The binder covers a mostly helical surface near the C-terminal end of its target, a helix-turn-helix domain containing protein from Rhodanobacteraceae. This surface combines leucines, alanines and a phenylalanine with a run of glutamates and a few basic side chains.

Target sequence: MNAKKNKALNQTLTAPAASPGGVNVPSSNLDAFSERMRQLVKAVGSVAEIARKCGFPESTVKNWADGGADPSRERCVLLARGTGASVLWLVTGEGPMWAADIAQAASPEQSQGLRRDDLTMALQLAAEALEGKSLPPPKHAELVTLIYELLEEGLPEAKVLRFARAAGS

The design is an 81-residue minibinder that meets the target with its first two helices and the loop between them.

Starting sequence: SEEREERMLFLKRIIKLLRKYPDEPELFEVLMRMLRRRKARSGEGMAEFYERIRREMERYQDGDVEELVRRLEEILEELAQ

This is the structural model for those sequences.
């Protein structure tokens, strides 16, 4: 879902240079950062615009984009704040380019890790396991949560029901 | 507290599962993963509890499930006091 929004703004993020396994860039992380810095320059518009927004000299920003040096950790934070870029993306290439897209990417698809189909099934299986018995709400909620967690693990429904009956007895 | 009741309820259910299905290694592995997930989602007190239970289960992963159950019952008795 959020991949569409991330793809529209994060074209450069979908090509992170986490290339050869263990990504031990022969010389340093400089090449990976300069590539992302150049992508940021293109997205923001210019070296001058980044320099203005973040409070750096243009020559400093240009040096980073040209691979002459890496910014310090503190300067990466300032770059992120001034441009709206994700600190994680700047440093590692992982995740979306823009900090705002992190929130969007997490929100609709990763609704706190809750899978609606598994929750619906957990409610159904809890009802089957209880066979008309009632539990106080805290015990009922814990049984449903247990069933949900078993479904998350990919167990077959029949096996989950067996375990639910034993746990709920 | 509410956390104490939650710990006791969880532990009672785990004990019931392990007693009913001692020969189900898939259940054991699923419970281990569930404990790690619950620890990650929990505040300090509950996270420490889930990690404690996980360590006990790990100690007995190649061993006697009845001994694990006995150990978990000891923890349950501690919580009841």
């Amino acid at each position: 879902m959020n991949a569409k929004k991330n793809k529209a703004l994060n074209q450069t993020l979908t090509a992170p240079a986490a290339s050869p396994g263990g990504v031990n860039v022969p010389s340093s992380n400089l090449d990976a950062f300069s590539e992302r810095m150049r992508q940021l320059v293109k997205a923001v518009g210019s070296v001058a615009e980044i320099a203005r927004k973040c409070g750096f000299p243009e020559s400093t920003v240009k040096n980073w984009a040209d691979g002459g040096a890496d910014p310090s950790r503190e300067r990466c934070v300032l770059l992120a704040r001034g441009t709206g870029a994700s600190v994680l993306w700047l440093v590692t290439g992982e995740g979306p380019m823009w900090a705002a897209d992190i929130a969007q990417a997490a929100s609709p698809e990763q609704s706190q890790g809750l899978r609606r189909d598994d929750l619906t099934m957990a409610l159904q299986l809890a009802a089957e396991a209880l066979e008309g018995k009632s539990l106080p709400p805290p015990k009922h909620a814990e049984l449903v949560t247990l069933i949900y967690e078993l479904l998350e693990e990919g167990l077959p429904e029949a096996k989950v029901l067996r375990f639910a009956r034993a746990a709920g007895s | 507290s509410e956390e104490r009741e939650e710990r006791m309820l969880f532990l009672k259910r785990i004990i019931k599962l392990l007693r009913k299905y001692p020969d189900e290694p898939e259940l054991f592995e699923v419970l281990m993963r569930m404990l790690r997930r619950r620890k990650a989602r929990s505040g300090e007190g509950m996270a420490e509890f889930y990690e404690r239970i996980r360590r006990e289960m790990e100690r007995y992963q190649d061993g006697d499930v009845e001994e694990l159950v006995r150990r978990l019952e000891e923890i349950l008795e501690e919580l009841a006091q």

All structures and outcomes here are computed predictions, and none has been tested by experiment. Each mutant is made from the best design so far, and its mutations carry forward only if it does better.

## Lys16Phe and Val30Glu

The binder's Lys16, in helix 1, hydrogen bonds to the backbone of target Ser169, while Val30, in helix 2, rests against target Glu153 and Leu155. What do Lys16Phe and Val30Glu do together?

They are predicted to impair binding severely, and the mutant has no reliable placement on the target. Glu30 may be repelled by target Glu153, and phenylalanine cannot make lysine's hydrogen bond, so either could be responsible.

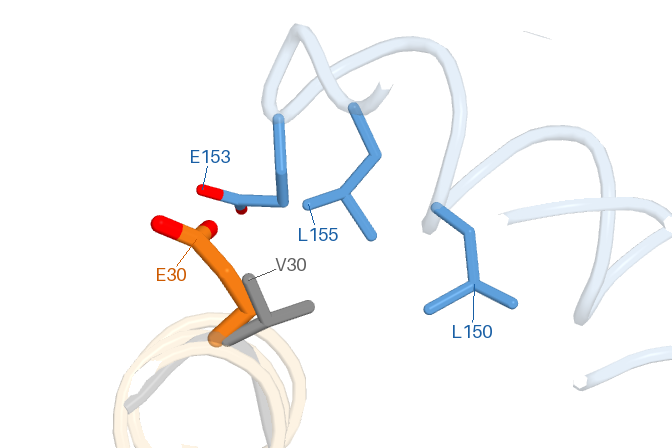
Val30Glu overlaid on the earlier pose near target Glu153 and Leu155, with the old side chain gray, the new one orange and target residues blue. These views use one predicted model apiece and draw its polar contacts as dashes; some don't hold up in repeat predictions, and the text doesn't count them.

## Arg13Met and Glu26Lys

In helix 1, Arg13 touches target Glu142, Leu143 and Ala167 and hydrogen bonds to the backbone of Lys139. In helix 2, Glu26 touches target Leu155 and forms a salt bridge with Lys159. How does Arg13Met with Glu26Lys fare?

Predicted binding is about the same, so neither is kept. Met13 lies against target Lys139, Glu142, Leu143, Leu146 and Ala167, while Lys26 has no lasting contact. The mutations could be neutral, or their effects could cancel.

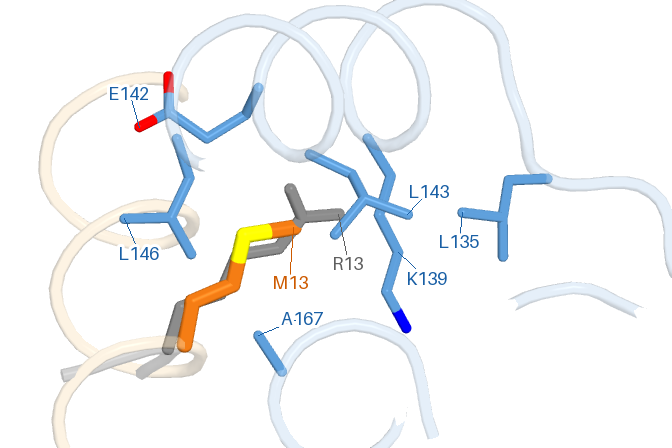
Arg13Met among target Lys139, Glu142, Leu143, Leu146 and Ala167.

## Lys16Phe, Arg33Glu and Arg38Gln

On helix 2, Arg33 forms a salt bridge with target Glu153, and Arg38 with target Glu142 and Glu149. What happens when Arg33Glu and Arg38Gln join Lys16Phe, at the contact with target Ser169?

The result is a large predicted loss, with no trustworthy bound arrangement. Making helix 2 less positive opposite the glutamates is a plausible cause, though Lys16Phe may contribute.

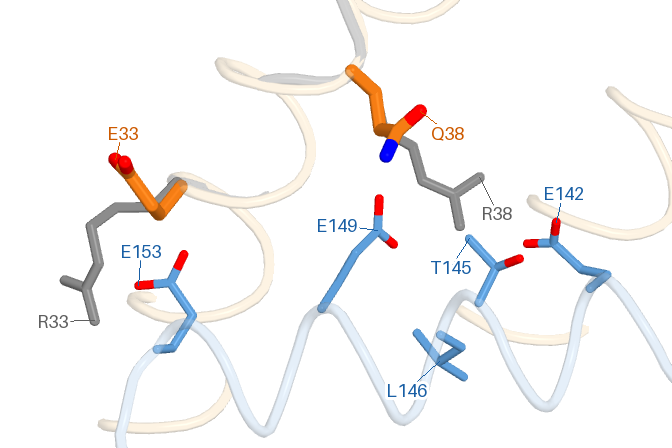
Arg38Gln and Arg33Glu overlaid on the earlier pose near target Glu142, Glu149 and Glu153.

## Arg13Asn, Arg33Lys and Arg38Tyr

The binder's Arg13 sits by target Leu143, Arg33 pairs with target Glu153, and Arg38 spans target Glu142 and Glu149. What follows from Arg13Asn, Arg33Lys and Arg38Tyr?

Predicted binding falls sharply, and the binder's position becomes uncertain. Since Lys33 preserves its charge, suspicion falls more on the short, polar Asn13 and the uncharged Tyr38.

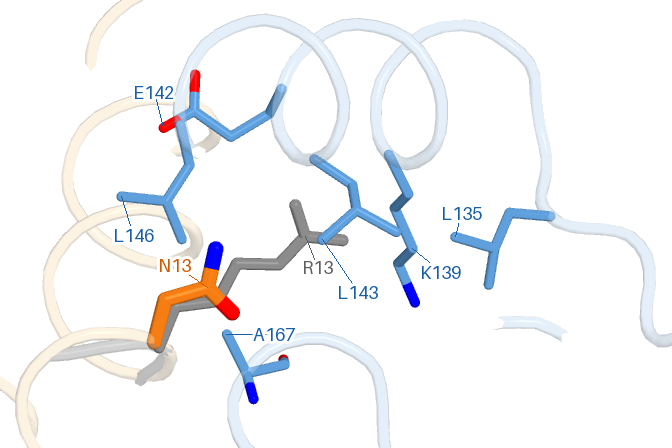
Arg13Asn overlaid on the earlier pose near target Glu142, Leu143 and Ala167.

## Arg37Tyr

Arg37, on binder helix 2, forms a salt bridge with target Glu152. What does Arg37Tyr do alone?

It is predicted to impair binding greatly. The tyrosine only grazes target Glu149, and the salt bridge is gone, suggesting that this acidic stretch needs a positive partner more than an aromatic ring.

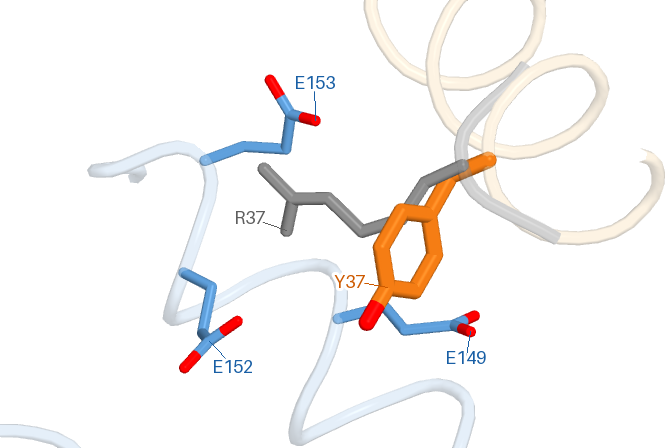
Arg37Tyr beside target Glu149, Glu152 and Glu153.

## Arg38Glu

The binder's Arg38 lies against target Glu149 and pairs with both it and Glu142. How does the complex respond to Arg38Glu?

A large predicted loss follows, leaving no dependable pose. This mutation stands alone, so position 38 itself matters, probably because reversing its charge turns attraction into repulsion.

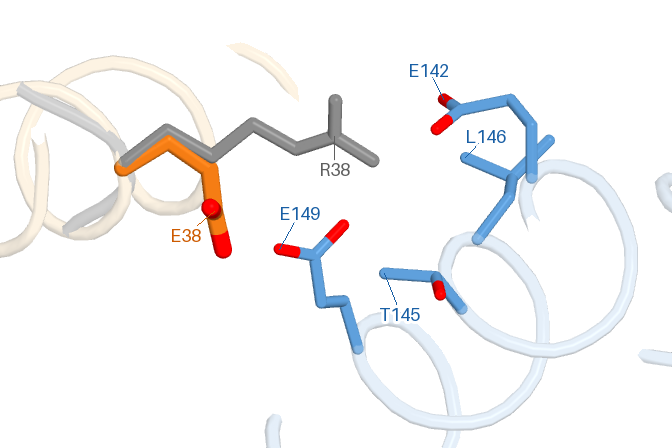
Arg38Glu overlaid on the earlier pose near target Glu142 and Glu149.

## Arg13Met

The binder's Arg13 still meets target Glu142, Leu143, Ala167 and the Lys139 backbone. What does Arg13Met do by itself?

It is predicted to improve binding, and this mutant becomes the best design so far. Met13 gives up the hydrogen bond but keeps the other contacts, and binder Leu9 now reaches target Pro138. A flexible, nonpolar side chain probably suits this partly hydrophobic site. By comparison, Glu26Lys appears to cancel this benefit in the earlier pair, perhaps by facing target Lys159 with a like charge.

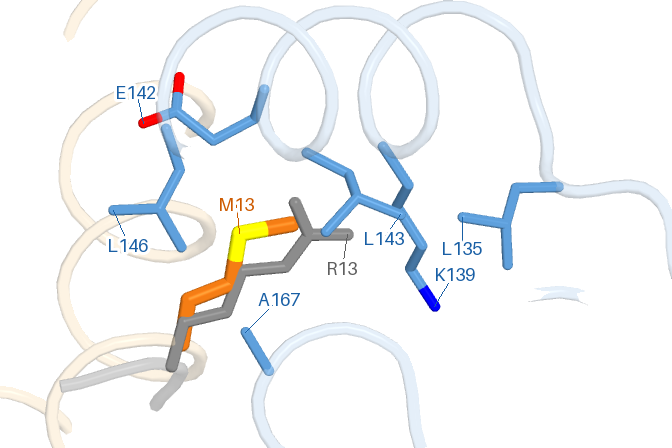
Arg13Met beside target Glu142, Leu143 and Ala167.

## Glu24Tyr and Arg38Lys

Glu24, in the binder's loop, forms a salt bridge with target Arg162, while Arg38 bridges target Glu142 and Glu149. Where do Glu24Tyr and Arg38Lys lead?

They bring a large predicted loss. Tyr24 trades its salt bridge for contact with target Phe163, and Lys38 pairs only with target Glu149. Lysine may be unable to span the glutamates as arginine's broad tip does, but the loop change could matter as much.

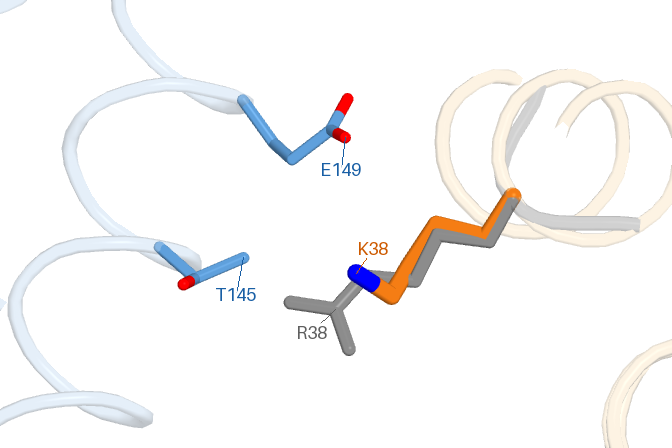
Arg38Lys near target Thr145 and Glu149, with the old binder overlaid on the new pose.

## Leu27Asn

Leu27, early in binder helix 2, sits against target Phe163. What is the effect of Leu27Asn?

The mutation is predicted to impair binding. Asn27 still touches the ring, but binder Leu17 loses target Ala167 and binder Glu26 loses target Leu155. A polar amide is probably a poorer partner for phenylalanine, loosening the packing nearby.

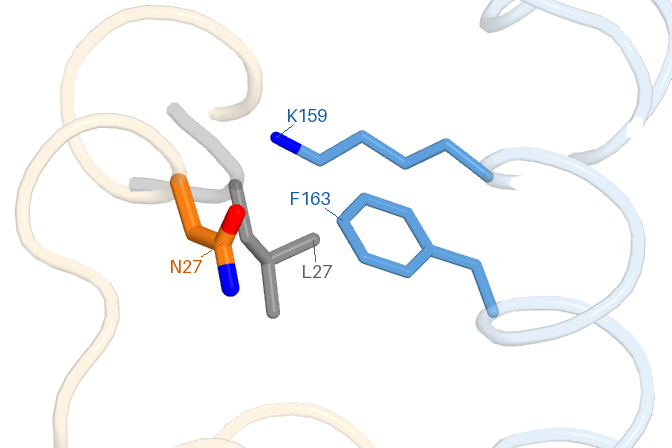
Leu27Asn near target Lys159 and Phe163, with the old binder overlaid on the new pose.

## Leu17Tyr, Val30Met and Arg38Asn

Leu17, in helix 1, contacts target Phe163 and Ala167. Val30 meets target Glu153 and Leu155, and Arg38 holds target Glu142 and Glu149. What comes of Leu17Tyr, Val30Met and Arg38Asn?

Modelled binding is much poorer, and no clear docking emerges. Asn38 lacks the charge for salt bridges, and the larger Tyr17 and Met30 may crowd the interface.

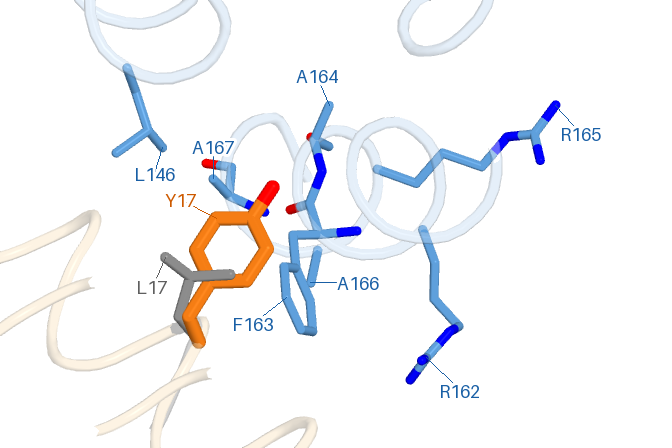
Leu17Tyr overlaid on the earlier pose near target Phe163, Ala166 and Ala167.

## Lys20Asn and Glu24Asp

Lys20, at the end of helix 1, touches target Ala166, and the loop's Glu24 pairs with target Arg162. How do Lys20Asn and Glu24Asp turn out?

They give a predicted gain and are carried forward with Met13. Asn20 keeps its contact, while Asp24 switches to target Lys159. The shorter acid may fit that partner well, though the credit cannot be divided between the mutations.

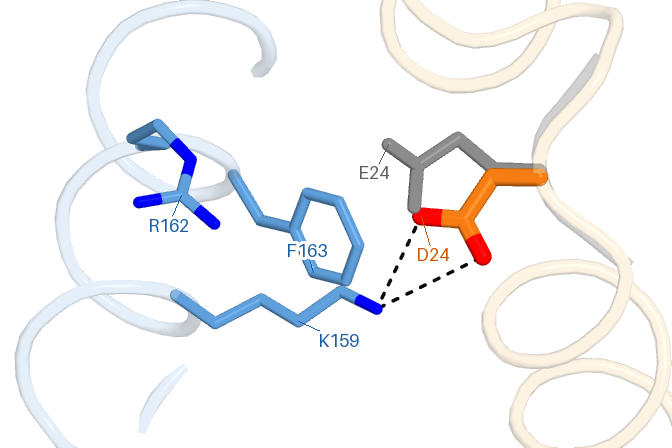
Glu24Asp beside target Lys159, Arg162 and Phe163.

## Glu6His and Val30His

Glu6, in helix 1, lies near the like charge of target Glu142, and Val30 rests on target Glu153 and Leu155. What should we expect from Glu6His and Val30His?

The pair is predicted to impair binding strongly. His6 hydrogen bonds to target Glu142 and His30 to target Glu153, yet binder Tyr21 loses target Arg162 and binder Glu26 loses target Leu155. The ring at position 30 may disturb packing more than the hydrogen bonds repay.

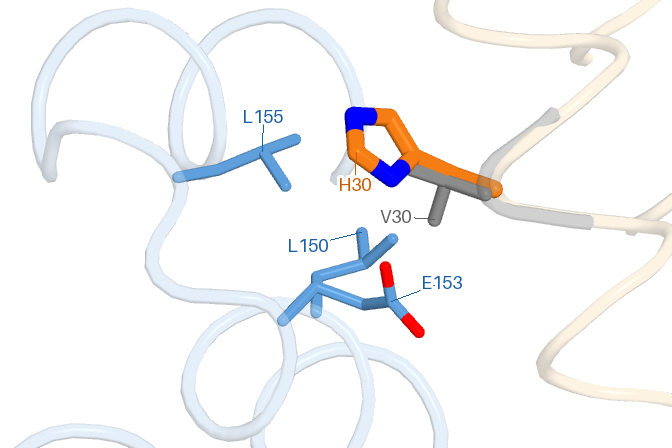
Val30His beside target Leu150, Glu153 and Leu155.

## Lys16Tyr, Glu26Arg and Arg41Lys

Lys16 now contacts target Ala167 and Ser169, near the like charge of Lys139. On helix 2, Glu26 meets target Leu155 and Lys159, and Arg41 pairs with target Glu152. What do Lys16Tyr, Glu26Arg and Arg41Lys produce?

The predicted loss is large, and the binder shifts. Tyr16 settles against target Arg162, Phe163 and Ala166, while Arg26 and Lys41 have no stable partners. Repulsion between Arg26 and target Lys159 may combine with the new ring to displace the binder.

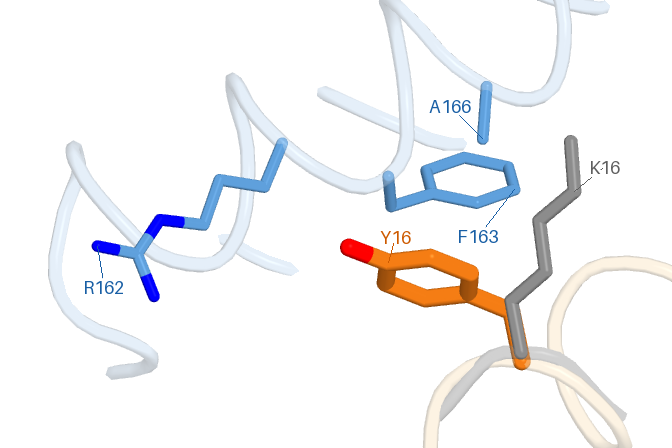
Lys16Tyr near target Arg162, Phe163 and Ala166, with the old binder overlaid on the new pose.

## Leu9Ile, Val30Ala and Met34Ile

Leu9, in helix 1, touches target Pro138, Lys139 and Glu142. In helix 2, Val30 meets target Glu153 and Leu155, and Met34 covers target Leu146, Glu149 and Leu150. How do Leu9Ile, Val30Ala and Met34Ile fare?

Together they are predicted to improve binding, and all are kept. Ile9 retains its partners, Ala30 touches only target Glu153, and Ile34 exchanges target Leu146 for Glu153. Binder Phe10 gains contact with target Glu142, while binder Arg41 loses its salt bridge. Compact side chains may let the helices sit closer, although no single mutation is isolated.

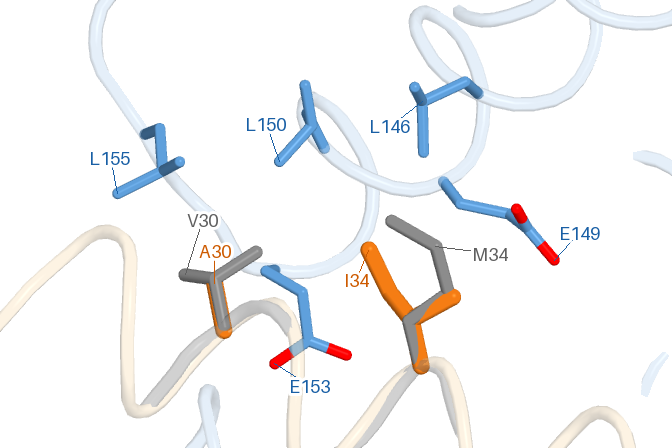
Met34Ile and Val30Ala near target Glu149, Leu150 and Glu153, with the old binder overlaid on the new pose.

## Phe10Leu

Phe10, in binder helix 1, now leans on target Glu142. What does Phe10Leu do?

Predicted binding barely changes, so Phe10 stays. Leucine makes the same contact, suggesting that an aromatic ring is unnecessary here.

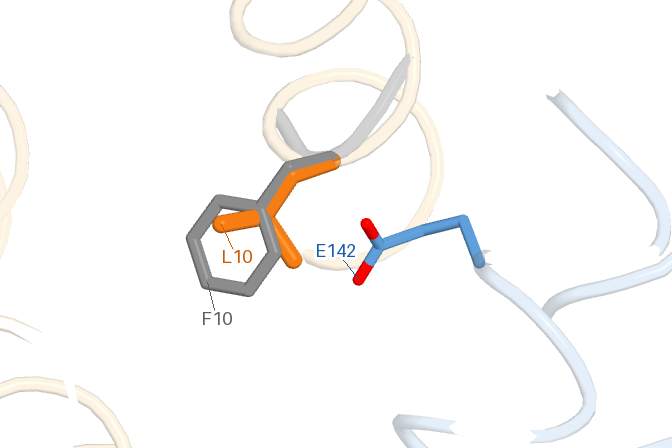
Phe10Leu beside target Glu142.

## Arg36Ile

Arg36, on binder helix 2, has no persistent contact with the target. What follows from Arg36Ile?

There is no clear predicted gain or loss, and Arg36 remains. Isoleucine also finds no partner, so an arginine's value on this helix seems to depend on what it faces.

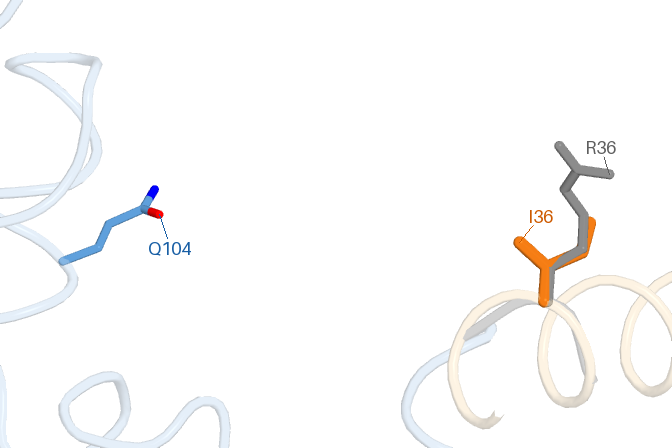
Arg36Ile with target Gln104.

## Glu26Trp, Arg37Trp and Arg38Phe

Along helix 2, Glu26 pairs with target Lys159, Arg37 with target Glu152 and Glu153, and Arg38 with target Glu142 and Glu149. What happens with Glu26Trp, Arg37Trp and Arg38Phe?

A large predicted loss results, and the mutant cannot be placed with confidence. The likely reason is that bulky, uncharged rings cannot replace these salt bridges.

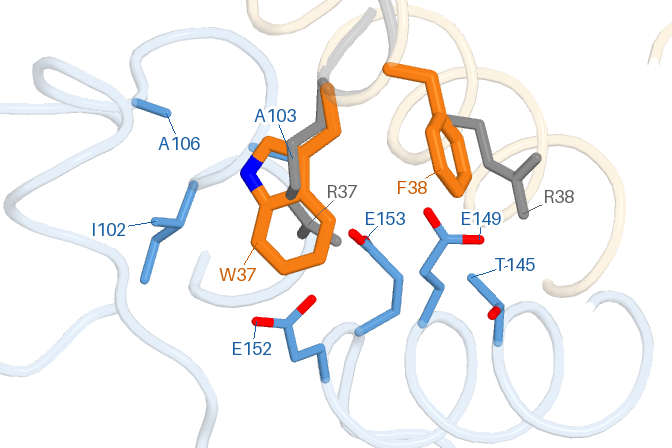
Arg37Trp and Arg38Phe overlaid on the earlier pose near target Glu149, Glu152 and Glu153.

## What the target wants

The best design overall carries Leu9Ile, Arg13Met, Lys20Asn, Glu24Asp, Val30Ala and Met34Ile. Its predicted binding is far better than the starting design's, and its interface is modelled with confidence.

Final sequence: SEEREERMIFLKMIIKLLRNYPDDPELFEALMRILRRRKARSGEGMAEFYERIRREMERYQDGDVEELVRRLEEILEELAQ

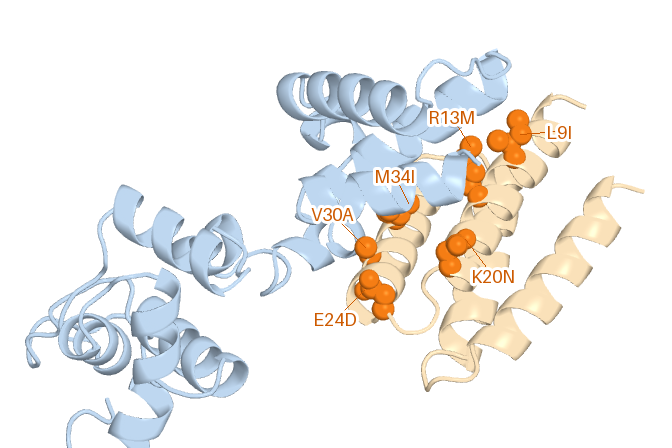
The final complex, with the target pale blue, the binder pale orange and side chains that differ from the start as orange spheres.

The predictions favor arginines at binder positions 37 and 38, facing target Glu142, Glu149, Glu152 and Glu153, and acids at 24 and 26, facing target Lys159. Between these charged regions they favor nonpolar packing, with Met13 against target Leu143, Leu146 and Ala167, and Leu17 and Leu27 against target Phe163. The binder's Ile9, Ala30 and Ile34 are supported only as a group, as are Asn20 and Asp24, while positions 10 and 36 tolerate the replacements tried.

They argue against removing or reversing the paired charges on helix 2 at positions 26, 37 and 38, and against a polar residue at 27. Aromatic residues at 16 and larger side chains at 30 also look unfavorable, although these appear only alongside other mutations.